User: What chemical problem does this site pose? The protein is an anti-sigma factor antagonist from Micrococcales, possibly a single domain of it.

Target: MDGLTISSESRGASTLVRVGGEVDAYTAPMLRERLDAEISAGHTHLVVGLEEVSFMDSSGLSVLVGGLAAARSRNGSLSLAGPDERILRVLTITGLTDVFEIFPSVGAACEAADGVTSQVS

Starting binder: SDKDEKIIWAFIRLINIYAKEIIEEARKAIESGFPEKILEKIKKLAKELDRTIKDLEDFIKSQQ

Predicted complex (target, then binder):
């Protein structure tokens, strides 16, 4: 499939939604539908994997903020995992970096959600 | 709550960004004789803006 790929899977305490490709006004509705479906199914602790996302504009950002708001309305959460430098810059310019928990990778985000730590006494 | 306020302001920032994008596309349309591709983009942006406003309304109702 051209443009956008979406997959989801259970990852411990959270549901991982992996996104690949470009999220713009033409593809954002597909991501919105997937996030809405996961939340409606009771998966209210989401990790959105951005490691394969090459482009995101205001429509993509709106879907992410909408998903965060919907999850939080259900006492859940939505975090972002693995945005590249370009996508991080878009989040910074739009003033959204302090709205989301942002992790450098999917692994890091899922470990944080599970409460797994690397503490050594 | 500070987190809820940040989410509300995030919606407001996005609404403002959409408005600016629609204005820019409208300027392009006027300059280009209203090509269908630009008009279709304006329609999609307006639809996303409407949904963003709805999401904001839903959040406010749920958190207040």
């Amino acid at each position: 499939m051209d443009g956008l790929t979406i997959s989801s899977e259970s990852r411990g305490a959270s549901t991982l939604v992996r996104v690949g490709g470009e999220v713009d006004a033409y593809t954002a509705p597909m991501l919105r539908e997937r996030l809405d479906a996961e939340i409606s199914a009771g998966h209210t602790h989401l990790v959105v994997g951005l490691e394969e996302v090459s482009f995101m504009d205001s429509s993509g950002l709106s879907v992410l903020v909408g998903g965060l708001a919907a999850a939080r309305s259900r006492n859940g959460s939505l975090s972002l995992a693995g945005p590249d430098e370009r996508i991080l810059r878009v989040l910074t310019i739009t003033g959204l970096t302090d709205v989301f928990e942002i992790f450098p990778s999917v692994g890091a985000a899922c470990e944080a959600a599970d409460g797994v730590t690397s503490q050594v006494s | 709550s500070d987190k809820d306020e940040k989410i509300i302001w995030a919606f407001i920032r996005l609404i403002n960004i959409y408005a600016k994008e629609i204005i820019e596309e409208a300027r392009k349309a006027i300059e280009s004789g209203f090509p269908e591709k630009i008009l279709e983009k304006i329609k999609k942006l307006a639809k996303e803006l409407d949904r963003t406003i709805k999401d904001l309304e839903d959040f406010i109702k749920s958190q207040q």

Advisor: The largely helical site mixes nonpolar side chains with serines and arginines, so this 64-residue minibinder must cover greasy surface while giving polar groups partners. All structures and binding effects here are computed by a predictive model, not measured. Each step is compared with the reference, the best design so far, and every swap is in the binder.

User: What do I17→F in helix 1 and F59→W in helix 2 do?

Advisor: They bring a large predicted loss. F17 keeps the target's T94 and adds its S58, while W59 still lies against target A69. The binder's S62 loses its hydrogen bond to target S73, possibly because the bulkier rings shift the helices.

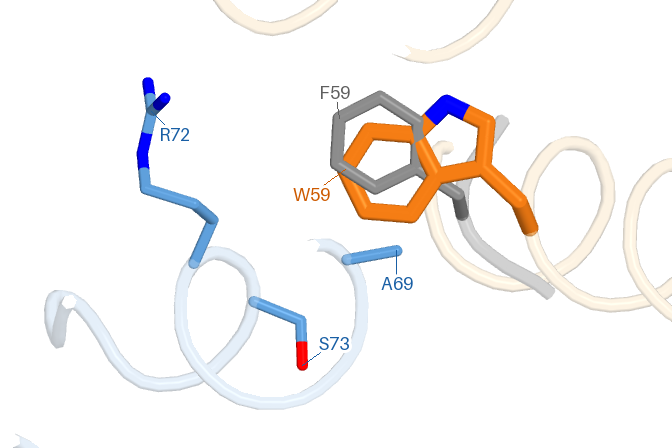
F59→W beside target A69, R72 and S73, with the old side chain gray, the new one orange and target residues blue. Only one of the repeated predictions is pictured each time, with dashes for its possible hydrogen bonds; a bond that most other predictions lack is treated as absent in the text.

User: And F11→Y in helix 1, with F59→L?

Advisor: This ranks lower. F11 covers the target's V65, G66 and A69, but tyrosine keeps only V65, perhaps because its hydroxyl suits that nonpolar patch poorly. Leucine at 59 has no lasting hold on the target.

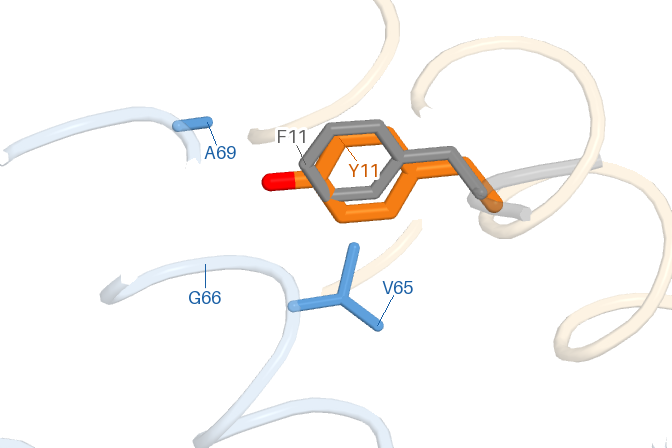
F11→Y with target V65, G66 and A69.

User: How about F11→L, Y18→W and F59→H?

Advisor: The predicted effect is strongly negative. L11 reaches only target V65, while H59 meets target A69 and R72. In helix 1, Y18 hydrogen-bonds to target S59 and the backbone of S58; tryptophan lacks the hydroxyl and merely rests on S58. Any of the swaps could be responsible.

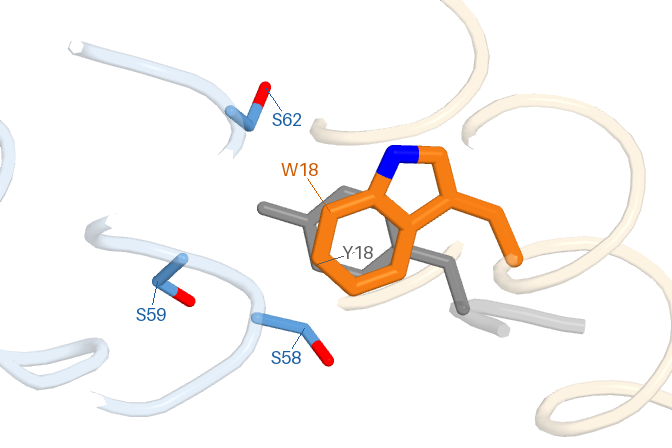
Y18→W with target S58, S59 and S62.

User: What about E48→Q and F59→M, both in helix 2?

Advisor: The pair gives a predicted loss. Neutral glutamine gives up the salt bridge to target R32 and settles against P29, and flexible methionine only grazes target A69. Both the missing charge and the missing ring plausibly matter.

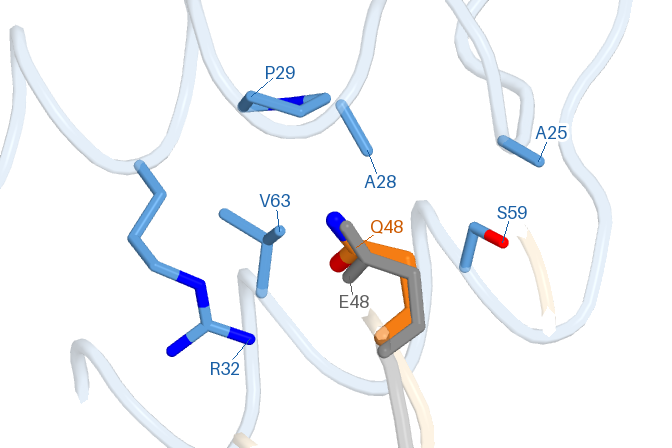
E48→Q with target residues including P29 and R32.

User: Next, S1→E at the N-terminus, with K41→Y and F59→Y?

Advisor: The ranking is about level, and the reference stays. E1 finds no stable partner, Y41 in helix 2 adds packing on target A25 and Y26, and Y59 holds target A69. Tyrosine retains phenylalanine's ring, which may explain why it seems tolerated.

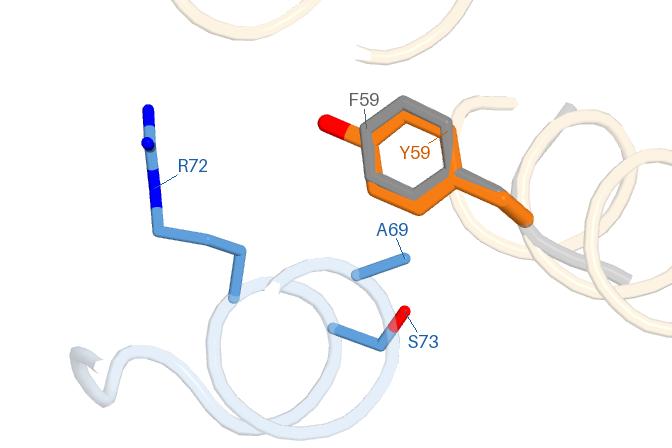
F59→Y with target A69, R72 and S73.

User: What happens with D4→L and A10→M in helix 1, plus D55→T in helix 2?

Advisor: It ranks far lower, and the model cannot place the binder reliably. In the reference, D4 pairs with target R72, A10 fits against target V65 and V99, and D55 skims target R32 and G66. Lost charge or crowding by methionine could be the cause, but that is conjecture.

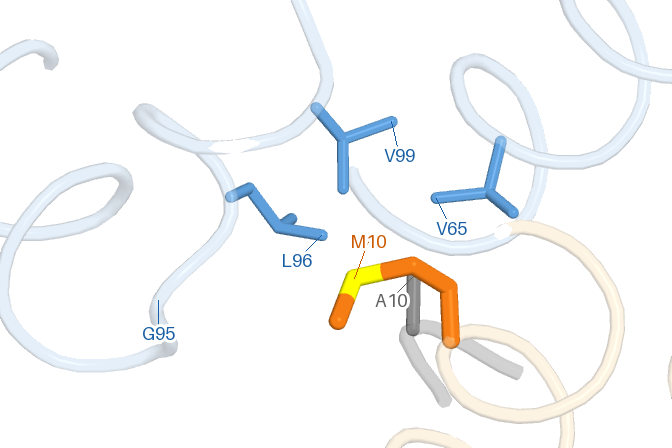
A10→M with target V65, G95, L96 and V99.

User: And K3→L in helix 1, with K41→L and R51→Q in helix 2?

Advisor: This is a predicted gain and becomes the reference. L3 still lies along target R72, though the hydrogen bond to the target's V99 backbone goes. L41 has no settled contact. Q51 stays against target R32 without arginine's repelling charge, while giving up a salt bridge to target D36. Removing positive charges near the target's arginines may outweigh the lost bonds, which include the E48 salt bridge, but no swap is isolated.

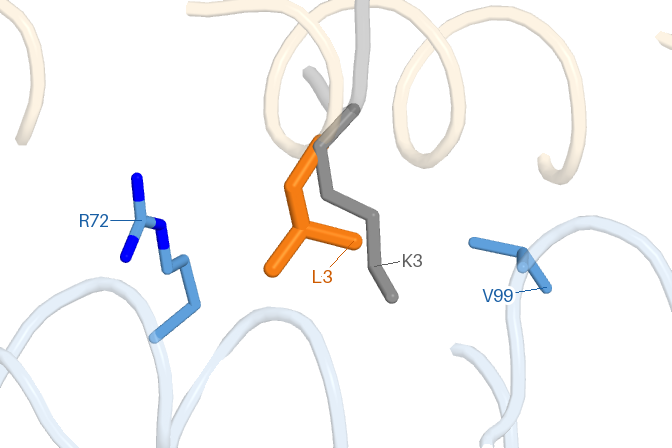
K3→L with target R72 and V99.

User: What follows from E21→D in helix 1, with F59→M?

Advisor: A large predicted loss follows. The shorter aspartate keeps its hydrogen bonds to target S58 but no longer packs against it, and remains near the like-charged target D57. M59 keeps target A69 but loses R72, which F59 reaches in this reference. Thinner packing at both ends is a possible reason.

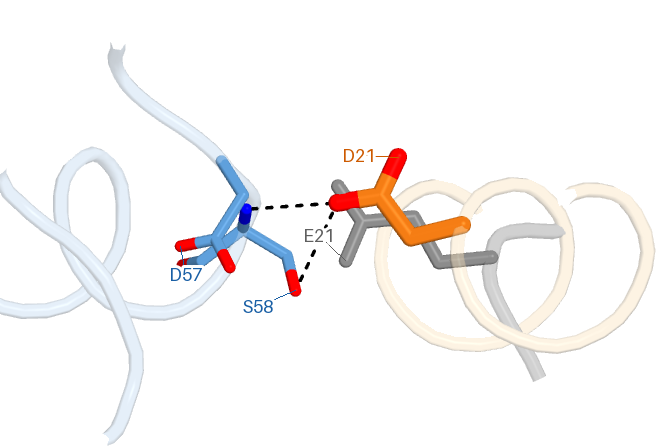
E21→D with target D57 and S58.

User: How do L3→Y, Q51→M and F59→A fare?

Advisor: They rank much lower, with no trustworthy binding arrangement. The reference has L3 and F59 against target R72, and Q51 against target R32. Alanine removes the ring that spans target A69 and R72, a plausible cost, though the other swaps may contribute.

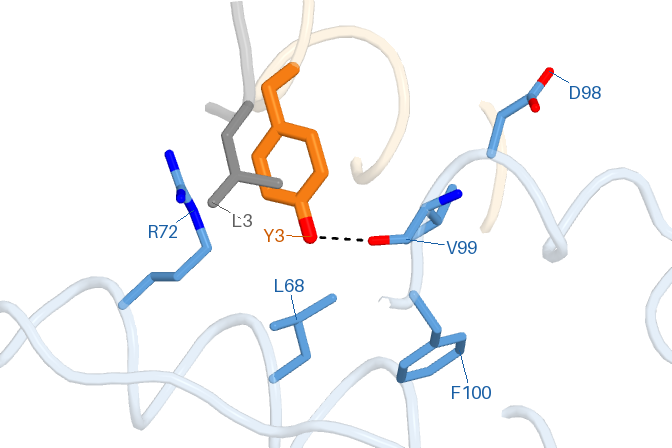
L3→Y with target residues including L68, R72 and V99.

User: What about F11→L with Y18→H?

Advisor: The predicted effect is positive, and both swaps carry into the new reference. L11 keeps target V65 and releases A69. H18 retains packing on target S58 and the hydrogen bond to target S62 that Y18 makes in the preceding reference. Binder R13 gains a hydrogen bond to the target's T94 backbone, and L41 reaches target Y26. Smaller side chains may let the helices seat differently. Since L11 also appears in the third step's loss, its effect cannot be judged apart from its companions.

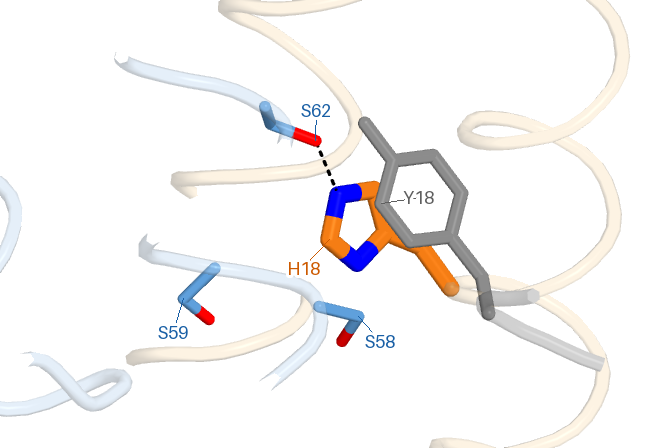
Y18→H with target S58, S59 and S62.

User: And L3→Y with F59→W?

Advisor: The predicted loss is large. Y3 keeps target R72 and adds a hydrogen bond to the target's V99 backbone, but W59 comes away from target A69 and R72. Binder L41 and K44 also leave target Y26. An extra hydrogen bond apparently cannot offset the lost packing.

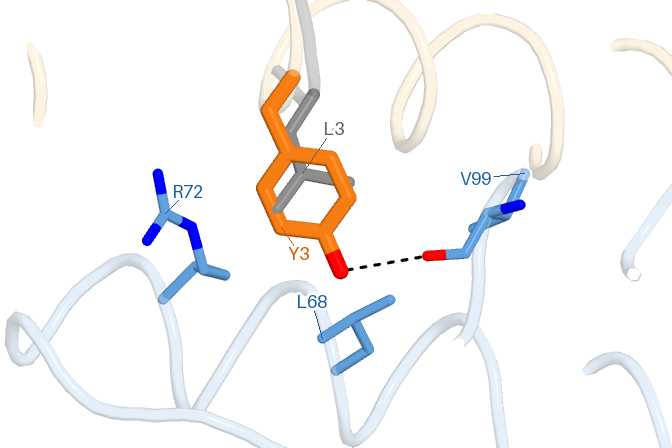
L3→Y with target L68, R72 and V99.

User: What do R27→Q in helix 1, K44→A in helix 2 and Q51→D do?

Advisor: The predicted effect is roughly neutral, so none is kept. Position 27 makes no consistent contact either way. A44 still touches target A25 and Y26, suggesting that lysine's long chain is dispensable. D51 adds a salt bridge to target R32, without a net benefit for the set.

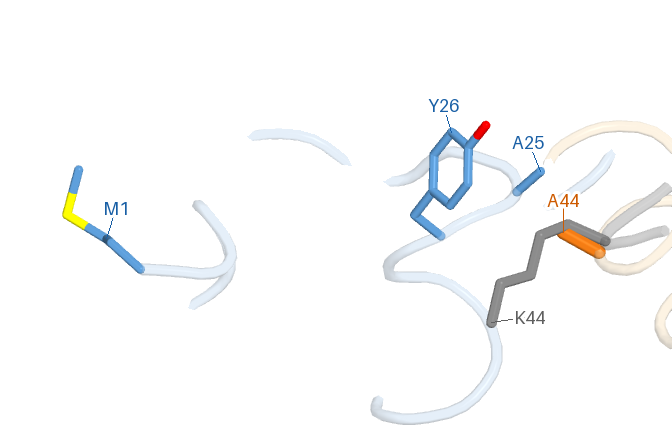
K44→A with target M1, A25 and Y26.

User: How about R13→I in helix 1, with K37→E and E48→Y in helix 2?

Advisor: That combination ranks far lower. R13 hydrogen-bonds to the backbone of the target's T94 and G95, which isoleucine's side chain cannot do. Y48 trades the salt bridge with target R32 for packing on target S62, and H18 loses its hydrogen bond to that serine. Position 37 loses only a glancing touch on target Y26, so the broken polar links are likelier causes.

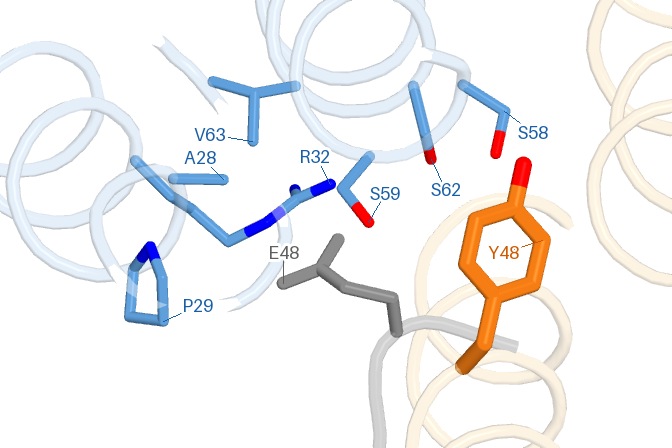
E48→Y with target residues including R32, S59 and S62.

User: And S1→W, I7→M and H18→E?

Advisor: The predicted effect is sharply negative. W1 loses serine's hydrogen bond to target R72. In helix 1, M7 keeps target L68 and A69 but drops R72, as L3 also does. E18 only brushes target S58 and S62. The grip seems to loosen around both the arginine and the serines.

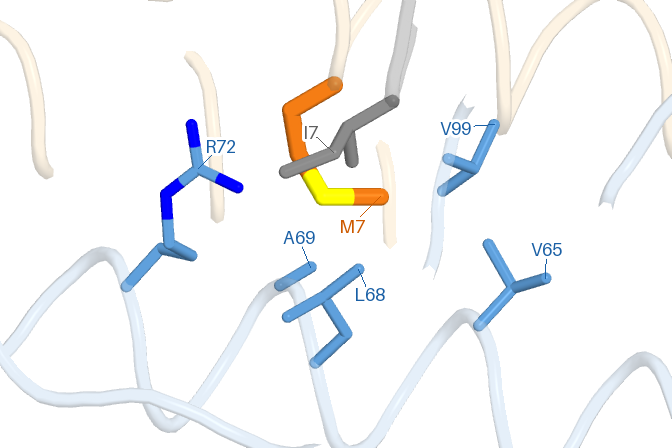
I7→M with target residues including L68, A69 and R72.

User: What comes of I7→E, R13→L and D55→Y?

Advisor: A large predicted loss, with the binder's placement uncertain. Glutamate brings a charge where I7 meets target L68 and A69. Leucine cannot make R13's bonds to the target backbone, and tyrosine cannot form the salt bridge that D55 makes with target R32 in this reference. Each is a reasonable suspect.

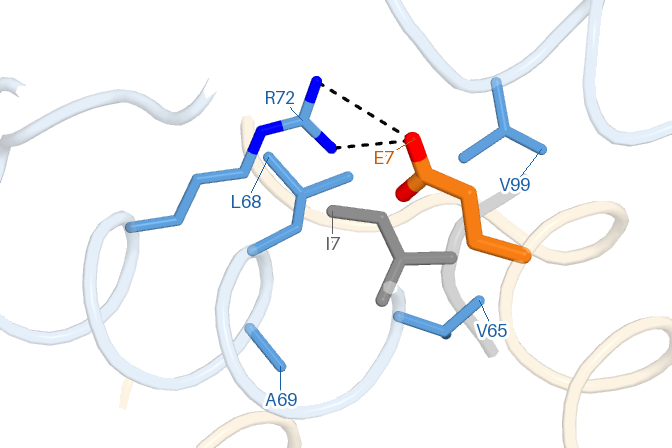
I7→E with target residues including L68, A69 and R72.

User: And K44→A, Q51→D and I53→E, all in helix 2?

Advisor: The ranking is essentially unchanged, and the reference stands. A44 again touches target A25 and Y26, D51 again pairs with target R32, and position 53 stays out of regular contact. Binder S62 loses its hydrogen bond to target S73, so that bond alone probably does not explain earlier losses.

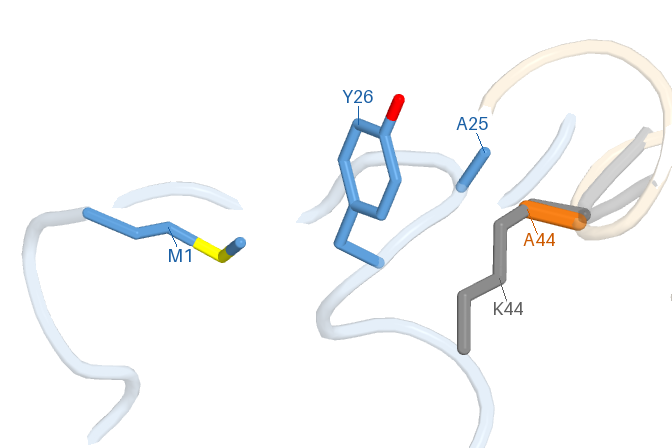
K44→A with target M1, A25 and Y26.

User: Which design is best overall?

Advisor: The one carrying K3→L, F11→L, Y18→H, K41→L and R51→Q. It ranks far higher than the start, with a confidently predicted interface.

Final binder: SDLDEKIIWALIRLINIHAKEIIEEARKAIESGFPEKILELIKKLAKELDQTIKDLEDFIKSQQ

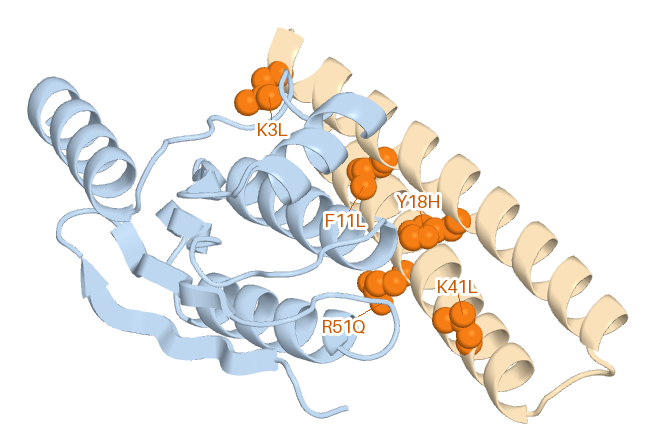
The final complex, with the target pale blue, the binder pale orange and side chains that differ from the start as orange spheres.

User: So what does this target want from a binder?

Advisor: With the caution that the swaps all come in groups, the predictions favor a nonpolar core with polar anchors around it. Binder I7, L11 and L14 cover the target's L61, V65, L68 and A69. Position 59 does best with phenylalanine, or perhaps tyrosine, against target A69; every design with another residue there ranks lower.

Among the anchors, binder R13 donates hydrogen bonds to the target's T94 and G95 backbone, while H18, T52 and E21 bond to target S62 or S58. The target's arginines favor acidic or neutral neighbors: binder E48, D55 and Q51 at R32, and S1, D4 and L3 at R72. Binder positions 27, 44 and 53 appear more forgiving.

The predictions argue against positive charge beside those arginines, charge at binder position 7, large aromatics at 3 or 17, and replacing the polar anchors with side chains that cannot make the same bonds.